# Side-chain substitutions in a minibinder against a polyketide cyclase

The starting design was a 90-residue minibinder directed at a polyketide cyclase from Paracoccaceae. Its second helix sat against the target's Pro28 to Ser35 segment. Its third lay along the target helix bearing Leu113, Ile117 and Thr120 and reached the loop containing Met54. All structures and binding outcomes described here came from computational prediction, not from experiment.

Target sequence: MIEIEHRIRIECDLETVWRILADIPSWPGWTPTVSGASVLPGDGLKRFVLKQSMQRAATWTVTDWRQGNGFIWERVDGRLCYRAEHSLLCEEKNVISIARLWVTGAGVVTRLLMAPIFKTVVAVENRALKQRCETAGTLGGGVQERPSEDKNDV

Starting binder sequence: RRLASLIRRAIRPLRKSFRYVKVILSAMDDDDDDDDDDDDDDDDGDDDEEEQFARKMRGMDRSTKLEVALLFLLQTLFQIYEAIISFLAQ

Structure prediction before any mutation:
Amino acid sequence: MIEIEHRIRIECDLETVWRILADIPSWPGWTPTVSGASVLPGDGLKRFVLKQSMQRAATWTVTDWRQGNGFIWERVDGRLCYRAEHSLLCEEKNVISIARLWVTGAGVVTRLLMAPIFKTVVAVENRALKQRCETAGTLGGGVQERPSEDKNDV
Amino acid sequence: RRLASLIRRAIRPLRKSFRYVKVILSAMDDDDDDDDDDDDDDDDGDDDEEEQFARKMRGMDRSTKLEVALLFLLQTLFQIYEAIISFLAQ
């Protein structure tokens, strides 16, 4: 089993980090490893088609949605089973973003080759989240914020 | 003939990775006027994806750009490995 964890400190308020993280369809705009993200319609669990760089598009199914704090989602690809977790912890003025990935079903050689790839993917995604969030905070810090009268942006 | 098929399956991820690495290297250079040249001689299915990637890379710090380039290299090597394994399994 491959098990990866990456932690990063984001100098941004929790609500802003969550809003950016949870907007999965917008990930292609700021995540270097994601070129497409779309919601699969349905009345069951939340499902997304995610196109990651140099991979085939894949369906990720949310199995746990922790509003404001993170989520867990899963992908099955033949024998390979992926589980990923995004967790946010509030630390005074900062947020700790914890990205975890578990992969099962790979043979020993494939597992050794995949581990550095996925460690890098997780690190890049987490670092991109930090940069995105801190850019949003920096721009807002010196300039007036948008009006929040619109109910859609709660 | 089987070897030729293996070579073709390995070349595709190499070409794609090389294009993305070129984009990353261009983003590390702040001369971006030269990147607007129109090339009209390739398959054009992924042009929007490449342009979007270029915009994202310009917004990243240098260490992240290098990390993404490393990632493309690692993924290319893995795809070549998979092609070899698939070839040997038949």
């Amino acid at each position: 089993m491959i098990e990866i964890e990456h932690r990063i400190r984001i100098e941004c308020d929790l609500e802003t980090v969550w809003r950016i993280l949870a907007d999965i369809p917008s990930w292609p705009g700021w995540t270097p490893t994601v070129s497409g993200a779309s919601v699969l319609p349905g009345d069951g669990l939340k499902r997304f088609v995610l196109k990651q760089s140099m991979q085939r598009a894949a369906t990720w199914t949310v199995t746990d949605w922790r509003q404001g704090n993170g989520f867990i989602w899963e992908r099955v690809d033949g024998r390979l089973c992926y589980r990923a977790e995004h967790s946010l912890l509030c630390e005074e003025k900062n947020v700790i973003s914890i990205a975890r990935l578990w992969v099962t079903g790979a043979g020993v050689v494939t597992r050794l080759l995949m581990a550095p790839i996925f460690k890098t993917v997780v690190a890049v995604e987490n670092r991109a989240l930090k940069q995105r969030c801190e850019t949003a905070g920096t721009l807002g810090g010196g300039v007036q914020e948008r009006p929040s009268e619109d109910k859609n942006d709660v | 003939r089987r070897l030729a098929s293996l070579i073709r399956r390995a070349i595709r991820p190499l070409r794609k990775s090389f294009r993305y690495v070129k984009v990353i290297l261009s983003a590390m250079d702040d001369d971006d006027d030269d990147d607007d040249d129109d090339d009209d001689d390739d398959d054009d299915g992924d042009d929007d994806e490449e342009e979007q990637f270029a915009r994202k890379m310009r917004g990243m710090d240098r260490s992240t750009k290098l990390e993404v380039a490393l990632l493309f290299l690692l993924q290319t090597l893995f795809q070549i490995y998979e092609a070899i394994i698939s070839f040997l399994a038949q």

## Trial 1: R2S and L77I

Binder Arg2, near the amino terminus, and Leu77, in the third helix, had no stable contact with the target. Replacing them was predicted to strengthen binding, and the pair was carried forward. Neither new side chain engaged the target, so the contacts did not explain the gain.

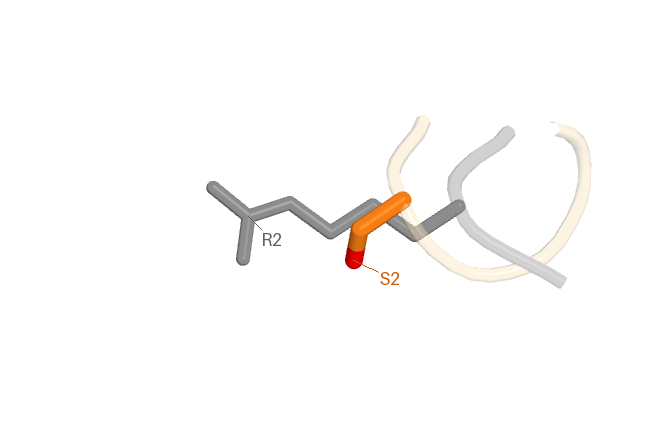
The R2S site, with no target residue near enough to draw; close-ups show old side chains in gray, new ones in orange and target residues in blue. Throughout, dashed lines are the polar contacts of just the one model drawn; a bond that most other predictions lack is treated as absent in the text.

## Trial 2: E49L, F72N and L74W

Binder Glu49 hydrogen-bonded to target Ser35, Phe72 rested against target Ser53 and Met54, and Leu74 met target Pro116 and Ile117. Predicted affinity fell sharply, and the substitutions were discarded. Leu49 and Asn72 only grazed the target, while Trp74 extended to target Leu113. Lost packing or excess bulk may have been responsible.

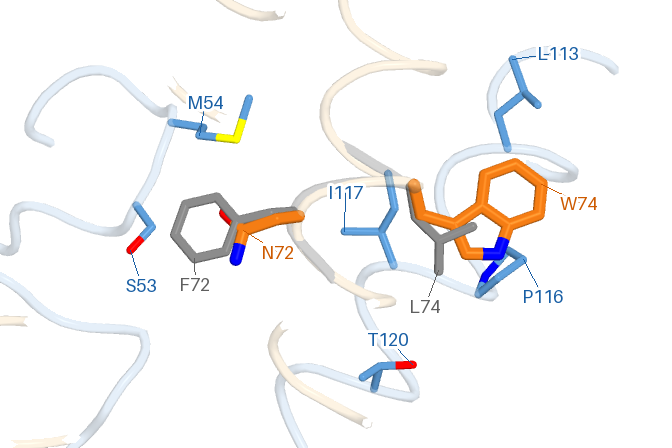
L74W and F72N beside target Ser53, Met54, Leu113, Pro116 and Ile117.

## Trial 3: K56F

Binder Lys56, in the second helix, hydrogen-bonded to the backbone of target Pro28, Thr31 and Val34. The calculation strongly disfavored phenylalanine here, and lysine stayed. No reliable binding arrangement emerged. A lysine amino group can donate hydrogen bonds to backbone carbonyls, whereas a phenyl ring cannot, so an anchor was probably lost.

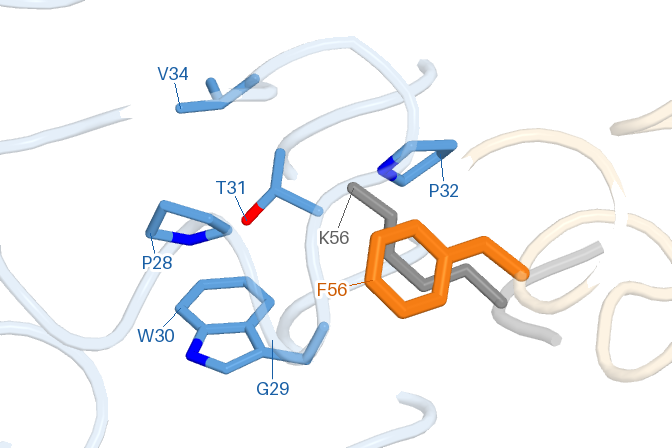
K56F beside target Pro28, Trp30, Thr31, Pro32 and Val34.

## Trial 4: F53Y and E67R

Binder Phe53 lightly brushed target Pro32, and Glu67 formed a salt bridge with target Arg127. The pair was predicted to be neutral and was not kept. Tyr53 hydrogen-bonded to the backbone of target Pro32. Arg67 lay against target Val124 and the like-charged Arg127, which now paired with binder Asp61. These gains may have offset the repulsion.

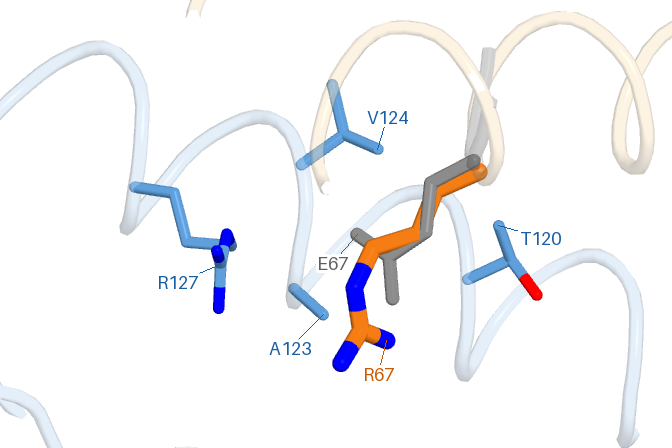
E67R with target Thr120, Ala123, Val124 and Arg127.

## Trial 5: E49A and F72L

These substitutions shortened binder Glu49, the partner of target Ser35, and Phe72, which lay against target Ser53 and Met54. Predicted affinity was essentially unchanged, and the best design so far stood. Ala49 lost its contact and Leu72 scarcely reached target Met54, suggesting that neither original interaction was essential.

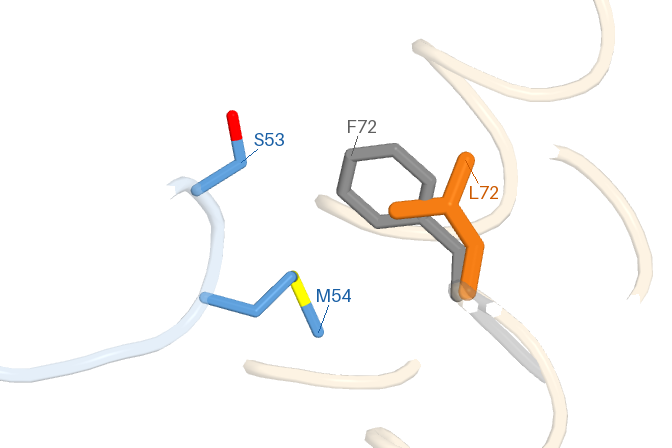
F72L next to target Ser53 and Met54.

## Trial 6: D61H

Binder Asp61, in the loop before the third helix, hydrogen-bonded to target Gln131. Histidine made no appreciable difference to predicted binding and was not adopted. His61 and binder Gly59 bonded to target Gln131 through their backbones, while binder Thr64 lost its bond there, apparently an even exchange.

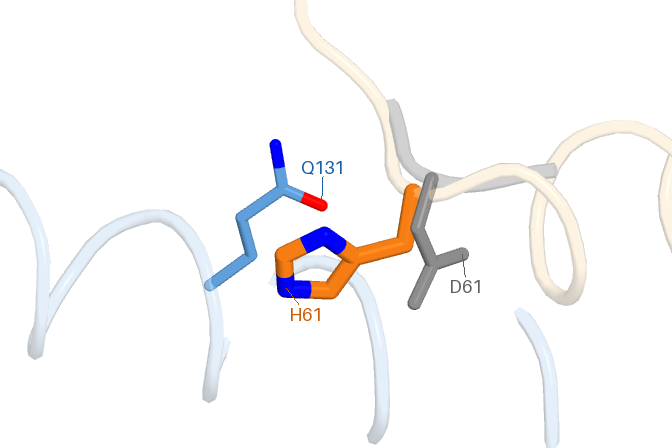
D61H near target Gln131.

## Trial 7: M60G, L74I and Q79N

Binder Met60 contacted target Pro32 and Ala128, Leu74 covered target Pro116 and Ile117, and Gln79 hydrogen-bonded to the backbone of target Met54. The combination was predicted to weaken binding and was set aside. Asn79 kept its bond, but Gly60 lost the methionine's contacts and Ile74 met only target Ile117. Binder Asp61 and Thr64 also released target Gln131. Reduced packing and a looser loop were plausible causes.

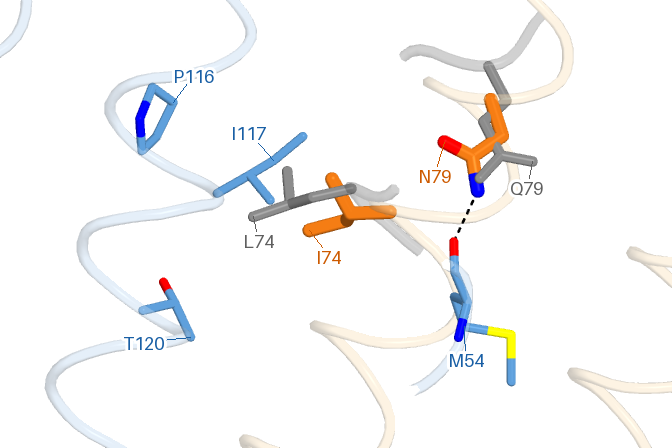
L74I and Q79N with target Met54, Pro116, Ile117 and Thr120.

## Trial 8: M60S, S63G and F72R

Binder Met60 lay against target Pro32 and Ala128, Ser63 skimmed target Arg127, and Phe72 adjoined target Ser53 and Met54. Predicted affinity decreased, so none was retained. Arg72 hydrogen-bonded to target Ser53, but Ser60 and Gly63 made no lasting contact. As in trial 7, losing Met60 may have mattered, although glycine could also have destabilized the third helix.

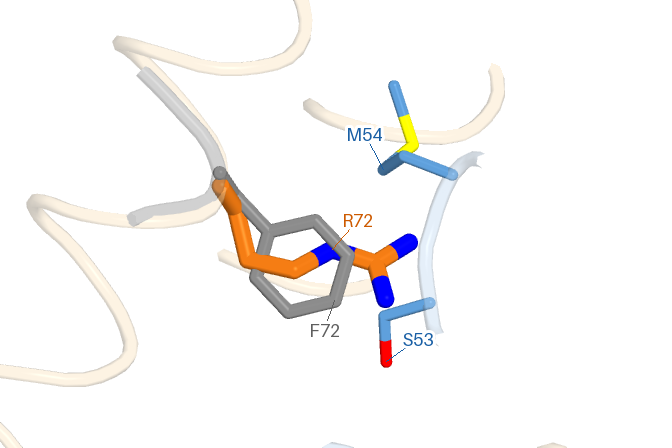
F72R beside target Ser53 and Met54.

## Trial 9: M57W and Y81N

Binder Met57 touched target Pro32, and Tyr81 rested on target Val109 and Leu113. Together the substitutions were predicted to be highly deleterious and were rejected. The binder had no dependable modelled placement. Tryptophan may have crowded one hydrophobic patch, or asparagine may have left the other uncovered.

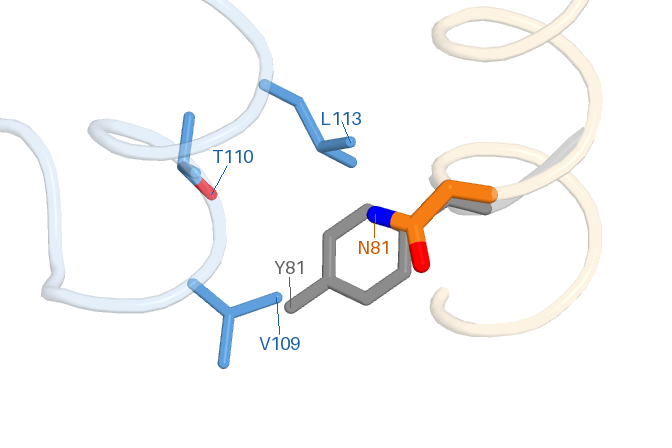
Y81N with target Val109, Thr110 and Leu113.

## Trial 10: E67L

Binder Glu67, the salt-bridge partner of target Arg127, was replaced alone. Predicted affinity rose, and this became the best design so far. Leu67 nestled against target Thr120 and Arg127. Exposed salt bridges often contribute little because their charges are well solvated already, so nonpolar contact probably offered more.

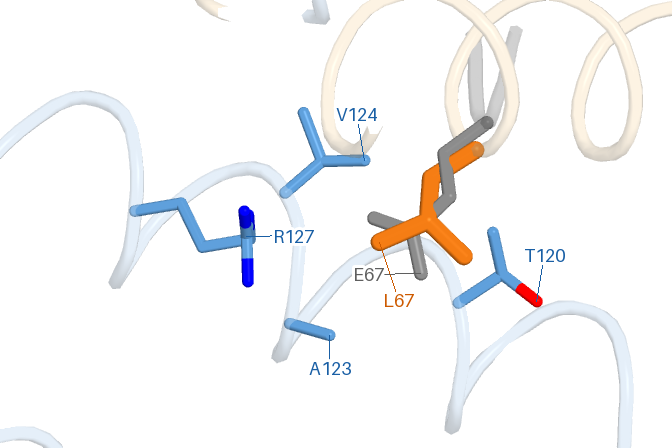
E67L among target Thr120, Ala123, Val124 and Arg127.

## Trial 11: M57L, L74W and Q79W

Binder Met57 met target Pro32, Leu74 met target Pro116 and Ile117, and Gln79 bonded to the backbone of target Met54. A large decrease in affinity was predicted, and the variant was dropped. Leu57 largely withdrew, Trp79 touched target Met54 without the hydrogen bond, and Trp74 additionally reached target Thr120. Both Trp74 variants thus fared badly, hinting at a size limit, although neither isolated it.

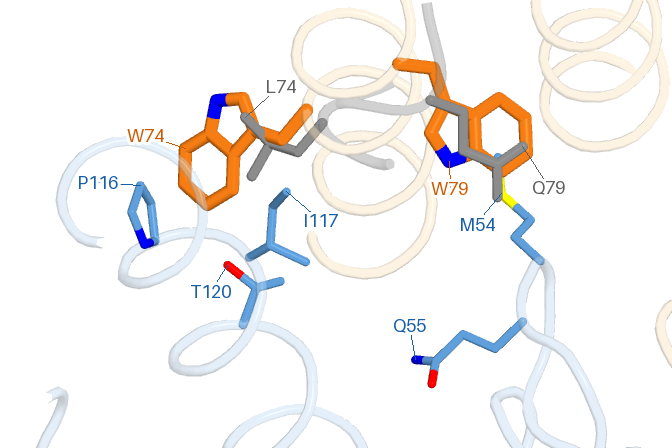
L74W and Q79W with target Met54, Gln55, Pro116, Ile117 and Thr120.

## Trial 12: P13I, E50L and L74Q

Binder Pro13, in the first helix, grazed target Met54, Glu50 had no steady partner, and Leu74 lay on target Pro116 and Ile117. The calculation favored this set, which became the best design so far. Gln74 preserved the packing and added hydrogen bonds to target Thr120 and the Pro116 backbone, while binder Gln75 lost its bond to target Ser53. Ile13 and Leu50 gained no contacts. The new bonds were a plausible explanation, but removing a proline may also have steadied the first helix.

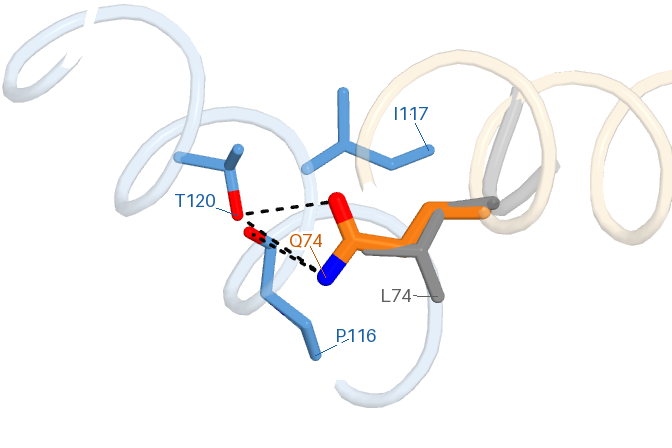
L74Q against target Pro116, Ile117 and Thr120.

## Trial 13: L67E and Y81F

Binder Leu67 contacted target Thr120, and Tyr81 contacted target Val109 and Leu113. These substitutions were predicted to weaken binding and were not kept. Phe81 preserved the ring's contacts, while Glu67 traded packing for the former salt bridge. Binder Met57 also left target Pro32, and Gln74 lost its backbone hydrogen bond. Trial 10 pointed to the glutamate as the likelier cause.

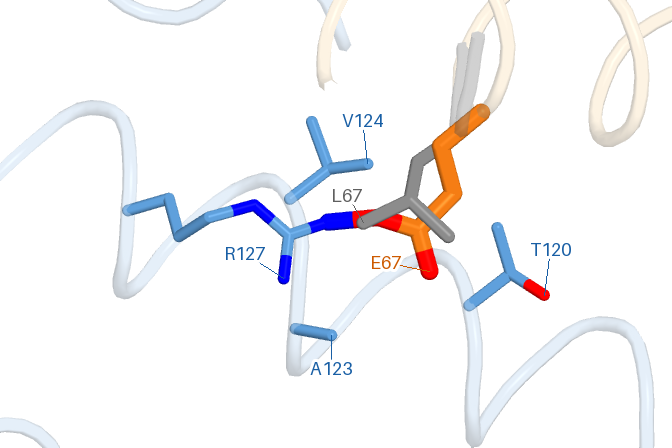
L67E near target Thr120, Ala123, Val124 and Arg127.

## Trial 14: E49Q, Q74N and Q79K

Binder Glu49 hydrogen-bonded to target Ser35, Gln74 to target Pro116 and Thr120, and Gln79 to target Met54. Predicted affinity fell, leaving the best design so far in place. Lys79 retained its contacts, and Gln49 lost a bond that had seemed dispensable in trial 5. Asn74, one methylene shorter than glutamine, lost both hydrogen-bond partners, making insufficient reach a likely reason.

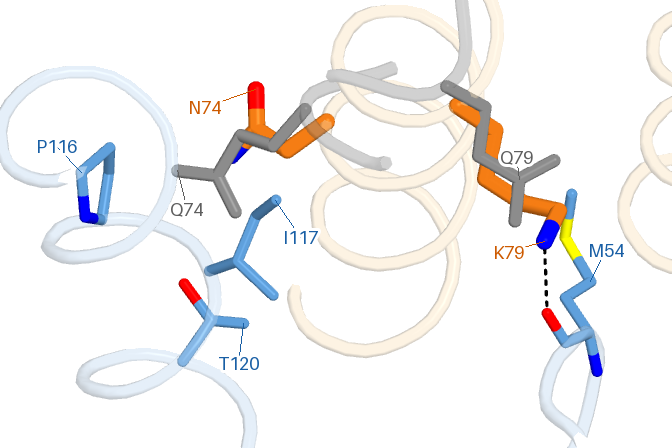
Q74N and Q79K with target Met54, Pro116, Ile117 and Thr120.

## Trial 15: K16Q

Binder Lys16, in the first helix, had been near target Lys51 in the starting design but now had no persistent contact. Glutamine was predicted to be neutral and was not carried forward. It made no contact either, suggesting that the charge mattered little.

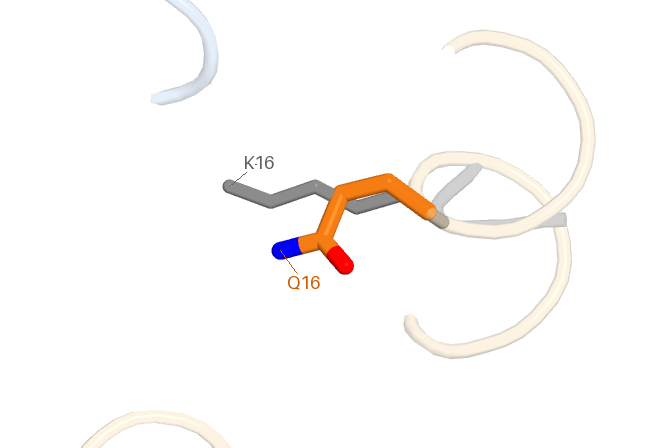
The K16Q site, with no target residue within drawing range.

## Trial 16: K56E and F78W

Binder Lys56 bonded to the backbone of target Pro28, Thr31 and Val34, while Phe78 sat among target Thr110, Leu113, Met114 and Ile117. The pair was disfavored by the calculation and discarded. Trp78 kept the same neighbors, but Glu56 touched only target Gly29. A carboxylate cannot donate hydrogen bonds to carbonyls, so the lost lysine was the probable cause, consistent with trial 3.

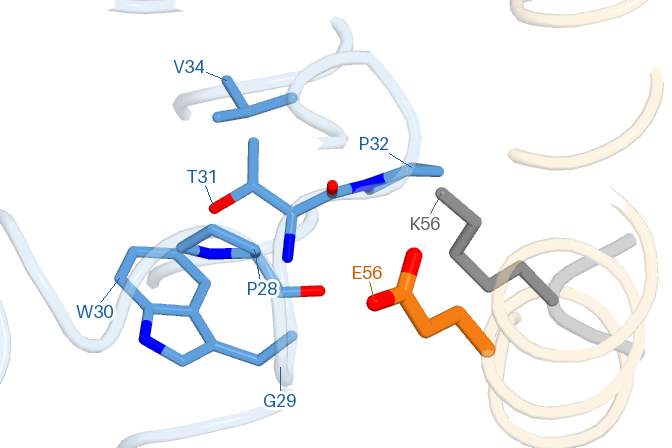
K56E beside target Pro28, Gly29, Thr31, Pro32 and Val34.

## Trial 17: K16Q and I24P

Neither binder Lys16 nor Ile24, both in the first helix, steadily touched the target. Predicted affinity decreased, and the pair was rejected. Gln16 and binder Tyr20 now met target Met54, and binder Glu49 paired with target Lys51. Because K16Q alone had been neutral, Pro24 was implicated, probably through distortion of the helix.

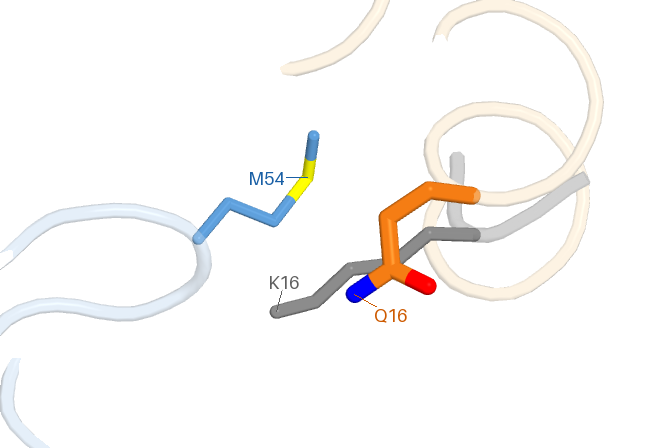
K16Q next to target Met54.

## The final design

The best design overall came from trial 12 and carried R2S, P13I, E50L, E67L, L74Q and L77I. Its predicted affinity was much higher than that of the starting design, and its interface was modelled with confidence.

Final binder sequence: RSLASLIRRAIRILRKSFRYVKVILSAMDDDDDDDDDDDDDDDDGDDDELEQFARKMRGMDRSTKLLVALLFLQQTIFQIYEAIISFLAQ

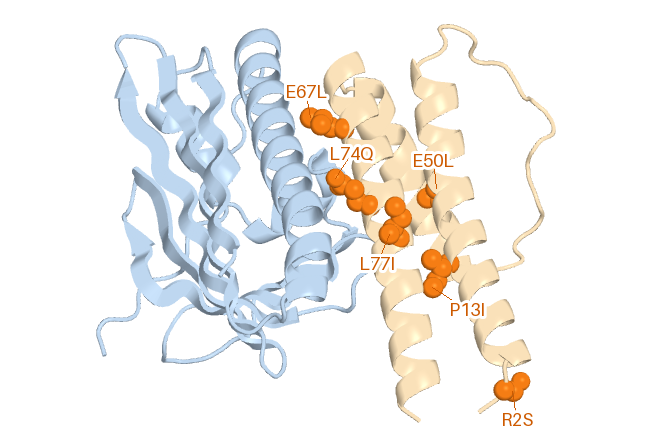
The final complex, with the target in pale blue, the binder in pale orange and side chains that differ from the start as orange spheres.

## What the predictions favor against this target

The predictions favored lysine at binder position 56, donating hydrogen bonds to the backbone of target Pro28, Thr31 and Val34, and leucine over glutamate at position 67, beside target Thr120. At position 74, glutamine appeared long enough to combine packing with hydrogen bonds to target Pro116 and Thr120, although it was never tested alone.

Hydrophobic binder residues supplied much of the remaining modelled interface. Met57, Met60 and Val68 surrounded target Pro32, while Leu71, Phe78 and Tyr81 covered the target helix from Val109 to Val121. Binder Gln79 added a hydrogen bond to the backbone of target Met54. Positions 16, 49, 61 and 72 each tolerated some change.

The calculations argued most directly against replacing binder Lys56 and against proline at position 24. Evidence from combined substitutions also disfavored tryptophan or asparagine at position 74, small residues at position 60, and replacement of Met57.